# Side-chain recognition between a minibinder and a DUF6398 protein

The target was a DUF6398 domain-containing protein from Altarchaeum.

Target sequence: MDAEKKNTKINEVRNFISDFAKENLTKEEEGICIRILEKLSRKKKIDITRTKSDIWAASVIWAFCRANFKSEEGITMDLVSSFFDVKKSTFGNKAGELCKMFKIDFFNPEYTSQKIQESNPLNDVVMTNEGFIVPKDMFSQSPTDNKKTTKKNKDENQKLLF

Starting minibinder: SFNLSYEDEFIKKIFEIIKRYFKKYKDKNKDFLKRLLEKFKKFVKKYTKKNSEFHNFMIKSIEEMLKELD

Predicted starting complex, target first:
């Protein structure tokens, strides 16, 4: 990929994202969208120059919006479609591809605003390796953990949900 | 019900997780379950389309589970 042509394209897409964000997103939210664009630009299998810049901008913005529940805050597919003059199916399909590619998903802290992360109803729970959901308070107050010397760091058989 | 949005499908998945925990621990962790269900109800009220079939179903389901803990 020609580096000068690629850089010009990235700047065009960034400018489209910033234009939308001036009216519709916070600085934090704009920053997340720009981070998605930067990841897209580093993907060797994708030639960012083969798709129009308004389509990329709409697609990046919608990938963010899906993960952040922005439809219920008024940022609908109709709004994005009208702003960029791009069909909903076009940027919707590309946003889905971006979400799969970069794991842009609900409550993923890399792609979600602090407000959305704090709204997560599962903030106070963890999932054990056995698949059980338990309160985080139970782990911090476990009598077994308090009674023993340091357990092995590999006893972390639990994962957070998300 | 069949045409849930991407967001509603995710909220449904959270509900299935909470239902598994409720079934297993409703007699043991009632105070925590009440807090969890109240947090989830707030989330559903804010992030599903008001008065949709999915919204109404979710709220009623959560309220029934809360009543069972009393």
């Amino acid at each position: 990929m020609d580096a000068e042509k690629k850089n010009t394209k990235i700047n065009e897409v960034r400018n489209f994202i910033s234009d939308f964000a001036k009216e519709n997103l916070t600085k934090e939210e704009e920053g997340i969208c720009i981070r998605i664009l930067e990841k897209l630009s580093r993907k060797k299998k994708i030639d960012i120059t083969r798709t129009k810049s308004d389509i990329w901008a709409a697609s990046v913005i919608w990938a963010f919006c899906r993960a952040n529940f922005k439809s219920e805050e008024g940022i609908t597919m109709d709004l994005v479609s009208s702003f960029f003059d791009v069909k909903k199916s076009t940027f919707g399909n590309k946003a889905g591809e971006l979400c799969k590619m970069f794991k842009i998903d609900f409550f993923n802290p890399e792609y979600t605003s602090q407000k959305i992360q704090e709204s997560n109803p599962l903030n106070d729970v963890v999932m054990t390796n056995e698949g059980f959901i338990v309160p985080k308070d139970m782990f911090s107050q476990s009598p077994t953990d308090n009674k023993k010397t340091t357990k092995k760091n590999k006893d972390e058989n639990q994962k957070l949900l998300f | 019900s069949f045409n849930l949005s991407y967001e509603d499908e995710f909220i449904k998945k959270i509900f299935e997780i909470i239902k598994r925990y409720f079934k297993k621990y409703k007699d043991k962790n009632k105070d925590f379950l009440k807090r969890l269900l109240e947090k989830f109800k707030k989330f559903v009220k804010k992030y599903t389309k008001k008065n949709s079939e999915f919204h109404n179903f979710m709220i009623k389901s959560i309220e029934e589970m809360l009543k069972e803990l009393d």

Every structure described here, and every gain, loss or lack of change, was estimated by computation rather than measured.

## 1. Position 48

The candidate with T to S at position 48 was a stronger predicted binder than the starting design. Both loop residues only grazed target E72, but binder K50 gained a salt bridge and a backbone hydrogen bond with that glutamate. Removing threonine's methyl group may have let the loop settle differently. This candidate became the template, the best design so far and the basis for further swaps.

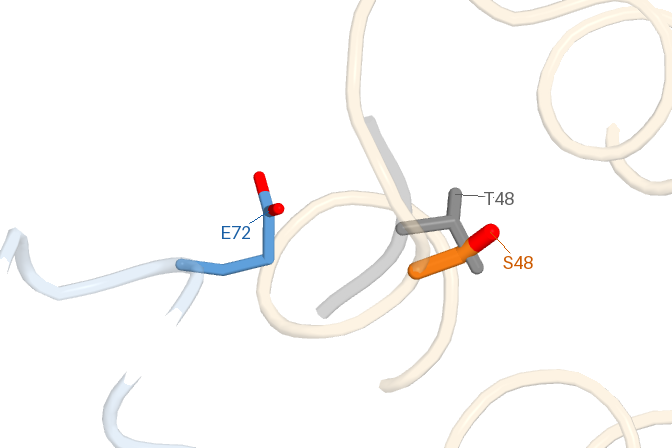
T to S at position 48 beside target E72, with the old side chain gray, the new one orange and the target blue. Each close-up shows one of several predicted models, with close polar atoms joined by dashes; the discussion ignores those that don't recur across predictions.

## 2. Positions 40, 43 and 50

Swapping F to E at position 40, F to K at 43 and K to Q at 50 made the binder stick far less tightly in prediction. No reliable binding arrangement emerged. Both second-helix phenylalanines had touched target P121, and F43 also met target F69, F107 and S119. Charges probably suited this largely nonpolar patch poorly, although removing the charge of binder K50 may also have mattered.

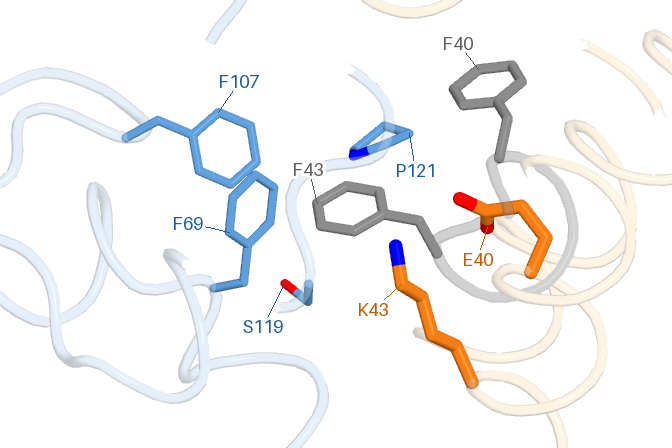
F to K at 43 and F to E at 40, laid onto the earlier pose beside target F69, F107, S119 and P121.

## 3. Position 48

Carrying S to Q at position 48, the candidate was expected to bind more weakly than the template. Glutamine found no lasting partner. The first helix gained contacts with target S71, D105 and F107, but binder E7, F43 and Y47 lost target F106, F107 and I116, respectively. The longer side chain apparently shifted packing well beyond its loop.

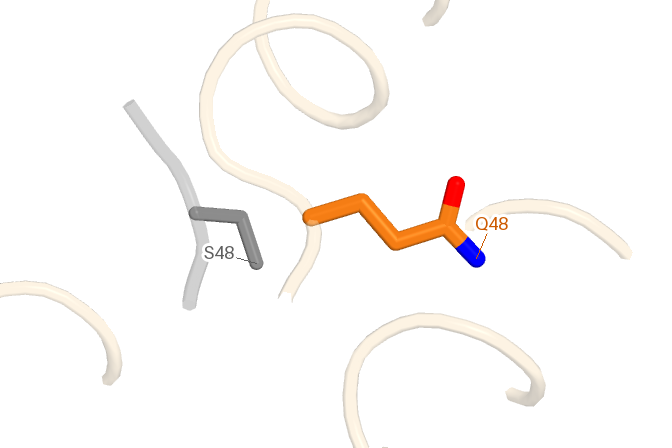
S to Q at position 48, with no target residue close enough to draw.

## 4. Position 7

For E to Y at position 7, the computed verdict was a large loss of affinity. Glutamate had rested against target F69 and F106. Tyrosine kept F69, left F106, reached target R66, S71 and E72, and hydrogen-bonded to S71 and the C65 backbone. Despite further gains along the first helix, binder I11 lost target F69, binder F43 lost target F107, and binder K50 lost its backbone hydrogen bond. Accommodating the ring seemingly cost more than it returned.

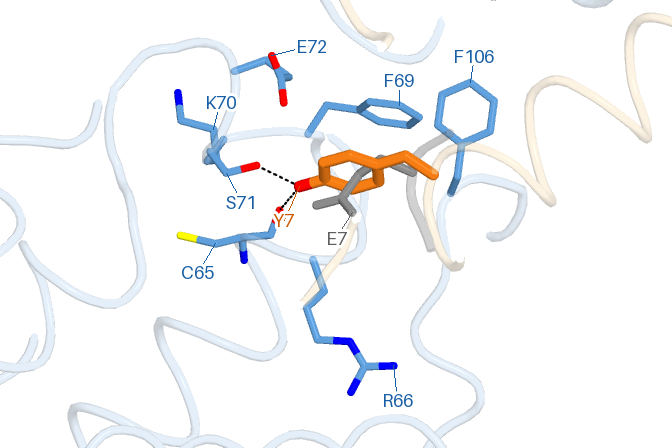
E to Y at position 7 among target C65, R66, F69, S71, E72 and F106.

## 5. Positions 36, 40 and 49

With L to F at position 36, F to Y at 40 and K to I at 49, modelled binding deteriorated sharply. The candidate could not be placed with confidence. Binder L36 had skimmed target P121, L122 and V125, and binder F40 lay on P121, so larger side chains may have crowded this region. Their effect could not be separated from removing a lysine near target E72.

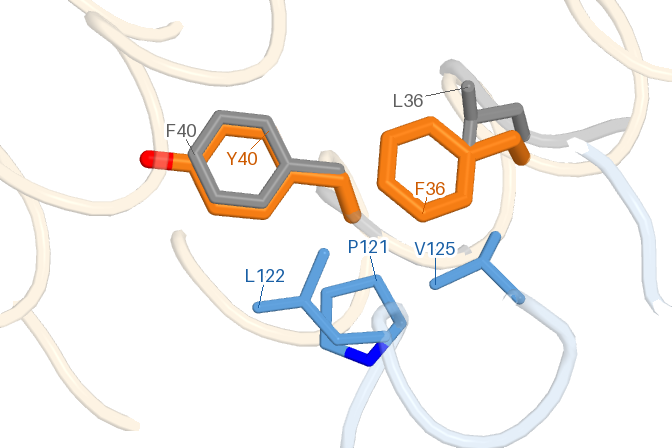
L to F at 36 and F to Y at 40 near target P121, L122 and V125.

## 6. Positions 6, 19 and 34

For Y to P at position 6, K to E at 19 and K to I at 34, predicted affinity went up. Proline lay against target R66 as tyrosine had, while the other positions made no sustained target contact before or after. Proline is often tolerated at the start of a helix, but the contacts did not explain the gain. All three swaps entered the template.

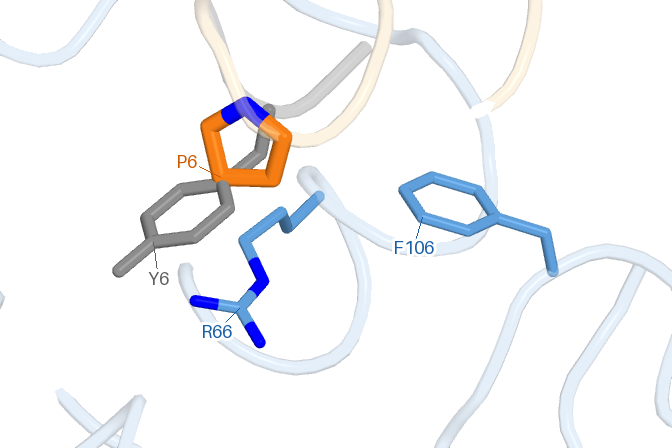
Y to P at position 6 beside target R66 and F106.

## 7. Positions 21, 40 and 49

The candidate with Y to W at position 21, F to L at 40 and K to Q at 49 was a weaker predicted binder than the template. Tryptophan kept target I133 and added L122 and L161, but leucine only brushed target P121, where phenylalanine had packed. Position 49 stayed marginal to target E72. Looser packing on P121 or excess bulk at binder position 21 could have outweighed the added contacts.

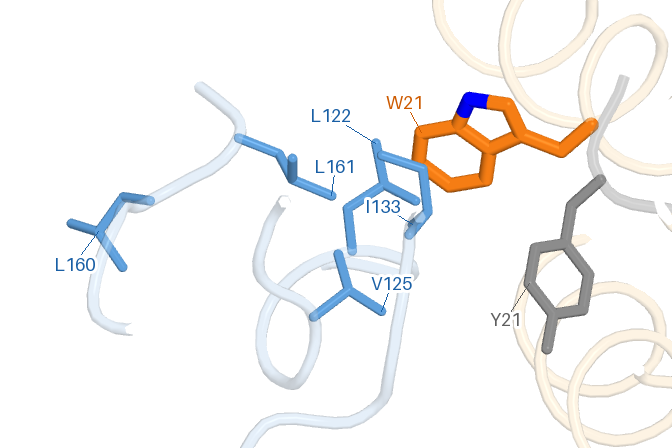
Y to W at position 21 with target L122, V125, I133, L160 and L161.

## 8. Positions 8, 10, 21 and 50

Together, D to G at position 8, F to M at 10, Y to A at 21 and K to L at 50 made the binder stick more tightly in the model. Methionine retained target F106 and F107, and alanine still reached target I133. Leucine traded the salt bridge for packing against target S71 and E72, keeping the backbone hydrogen bond. Position 8 remained without a steady partner.

Elsewhere, binder P6, I14 and F32 gained target F106, F107 and V134, respectively. Slimmer side chains may have let the helices sit closer, though no swap could be credited alone. All four were carried into the template.

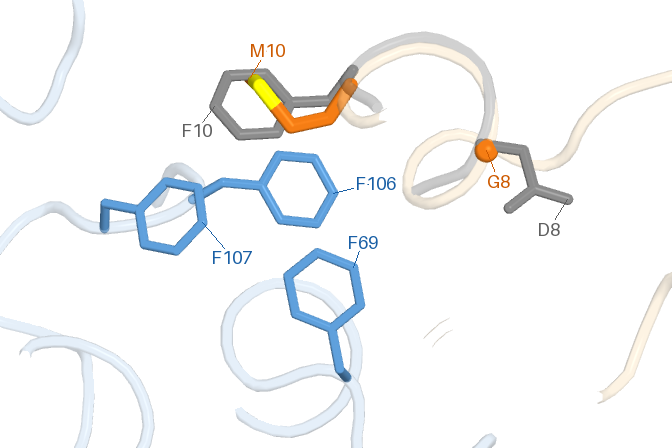
F to M at 10 and D to G at 8, shown with target F69, F106 and F107.

## 9. Positions 10, 21 and 38

Carrying M to F at position 10, A to Y at 21 and E to K at 38, the candidate was predicted to bind more weakly. The restored rings kept the same partners, and position 38 stayed off the interface. However, binder P6, I14 and R20 lost target F106, F107 and F132, respectively, consistent with bulky rings holding the first helix away.

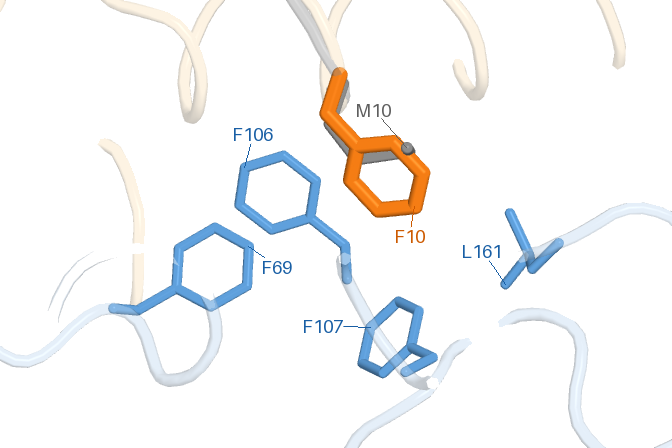
M to F at position 10 near target F69, F106, F107 and L161.

## 10. Positions 7, 32, 47 and 50

For E to N at position 7, F to L at 32, Y to I at 47 and L to K at 50, the prediction was a large loss of affinity. The binding geometry became uncertain. Binder F32 had covered target V125, V134 and P135, while binder Y47 met target F69 and I116. Aliphatic side chains may have replaced these broad rings poorly, though the other swaps also altered contacting residues.

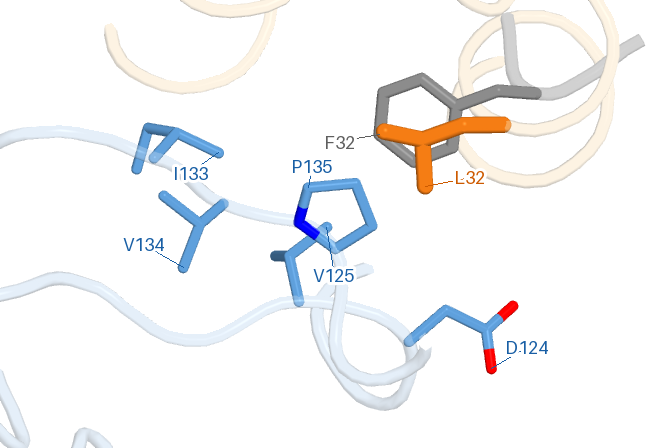
F to L at position 32 near target D124, V125, I133, V134 and P135.

## 11. Positions 43, 47 and 49

With F to V at position 43, Y to V at 47 and K to T at 49, computed binding deteriorated greatly. No convincing complex formed. The two rings, a helical turn apart, had shared target F69, and binder K49 had made a backbone hydrogen bond with target E72. Valine, short and less favorable in helices, probably could not fill the rings' space.

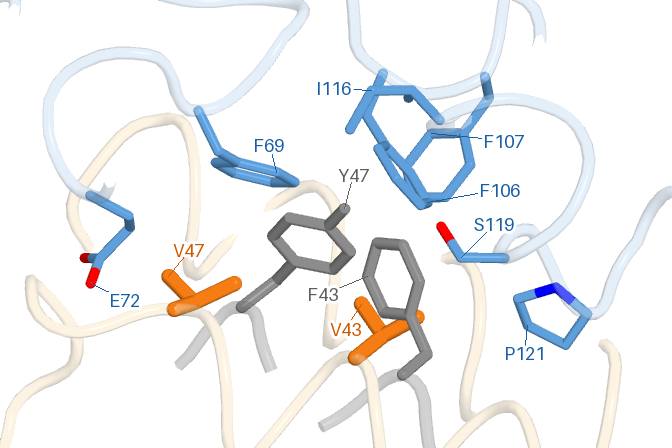
F to V at 43 and Y to V at 47 with target F69, F107, I116, S119 and P121.

## 12. Positions 7, 32 and 50

For E to L at position 7, F to A at 32 and L to V at 50, predicted affinity fell steeply. The binder's placement was unresolved. Alanine probably left target V125, V134 and P135 poorly covered, but the swaps facing target F69 and E72 may have contributed.

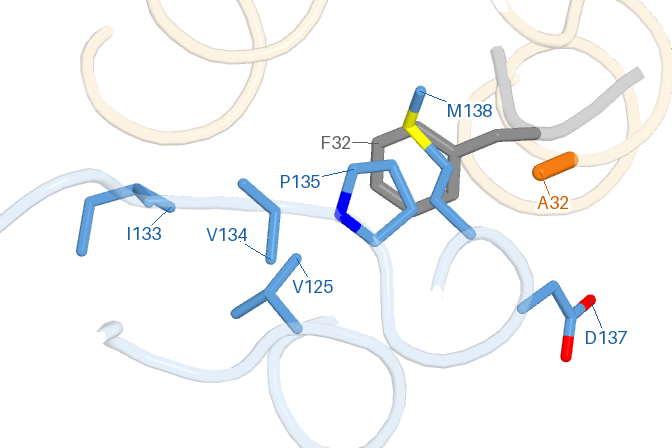
F to A at position 32 near target V125, I133, V134 and P135.

## 13. Position 13

The candidate with K to R at position 13 was a roughly equivalent binder in prediction. Lysine had only grazed target F162, and arginine held no persistent contact. Conserving charge at this peripheral site apparently mattered little, even though binder P6 lost target F106. The template was retained.

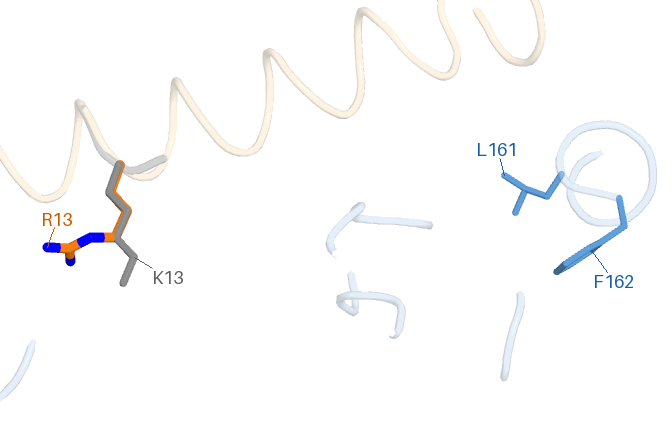
K to R at position 13 near target L161 and F162.

## 14. Positions 6, 20 and 50

Swapping P to D at position 6, R to K at 20 and L to K at 50 loosened the binder's predicted grip. Aspartate gained a salt bridge with target R66 but lost F106. Binder K20 kept target F132 and added a hydrogen bond to the G131 backbone. However, position 50 gave up its packing, and binder positions 49 and 50 lost their backbone hydrogen bonds with target E72. The new polar contacts apparently did not compensate.

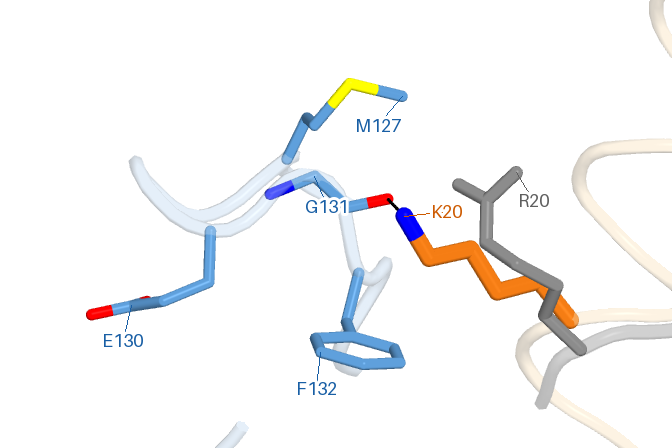
R to K at position 20 beside target M127, E130, G131 and F132.

## 15. Positions 32, 43 and 47

Carrying F to D at position 32, F to V at 43 and Y to F at 47, the candidate was expected to bind far more weakly. Its orientation could not be established. A charge facing nonpolar target V125, V134 and P135, and a shortened side chain facing target F69 and P121, were both plausible causes. The effect of removing the tyrosine hydroxyl remained unknown.

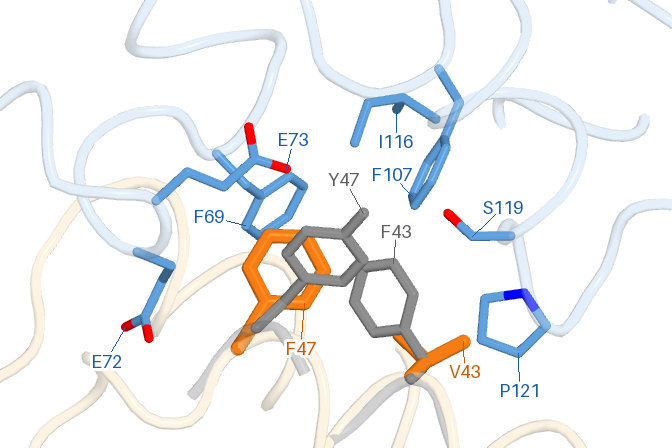
Y to F at 47 and F to V at 43, laid onto the earlier pose beside target F69, F107, I116, S119 and P121.

## 16. Positions 10, 39, 43 and 50

With M to I at position 10, K to R at 39, F to Y at 43 and L to K at 50, predicted binding deteriorated severely. No dependable complex resulted. Binder K39 had lain across target P121, hydrogen-bonded to N123 and formed a salt bridge with D124. Arginine's shape, or a hydroxyl in the site of binder F43, may have spoiled a close fit, but no swap was isolated.

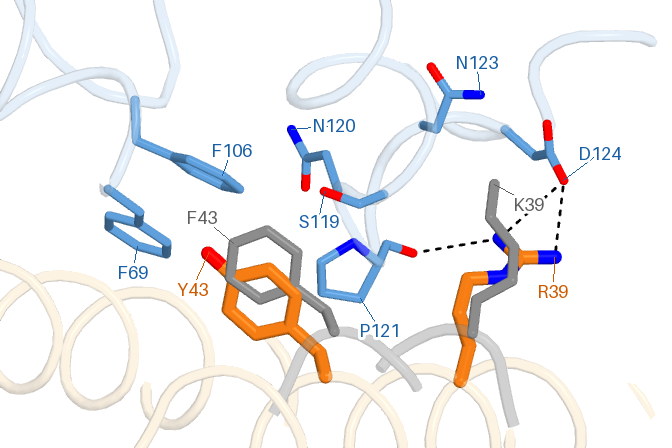
F to Y at 43 and K to R at 39 with target F69, S119, P121, N123 and D124.

## The resulting design and the target's preferences

Candidate 8 was the best overall, with a confidently modelled interface and far better predicted binding than the start. It carried P6, G8, M10, E19, A21, I34, S48 and L50.

Final sequence: SFNLSPEGEMIKKIFEIIERAFKKYKDKNKDFLIRLLEKFKKFVKKYSKLNSEFHNFMIKSIEEMLKELD

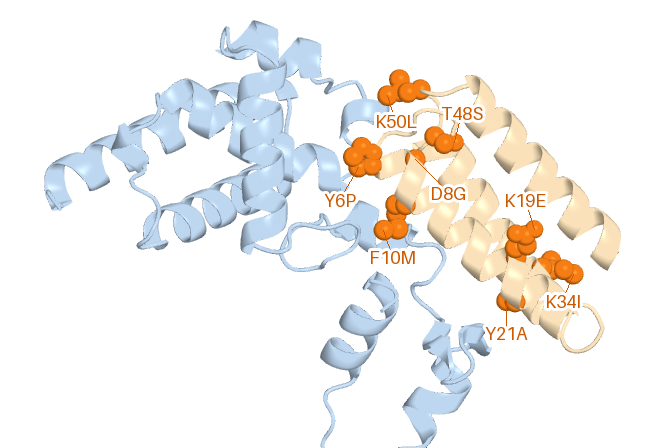
The final complex, with the target pale blue, the binder pale orange and side chains that differ from the start as orange spheres.

The predictions favored a largely nonpolar face across two helices. On the first, binder M10, I11, I14, I17, I18 and A21 covered target F69, F106, F107, P121, L122, M127 and I133, and designs without rings at 10 and 21 fared best. On the second, they favored aromatic F32 against target V125, V134 and P135, and aromatic F40, F43 and Y47 over the patch formed by target P121, F69 and I116. Binder K39 supplied a positive charge for target D124. In the binder's loop, they favored small S48, with K49 and L50 making backbone hydrogen bonds with target E72.

Single swaps argued against tyrosine at binder position 7 and glutamine at 48. Combined swaps suggested, less specifically, avoiding smaller, charged or hydroxylated replacements for the second helix's interface rings. New contacts tended not to help when established packing or loop hydrogen bonds were lost in exchange.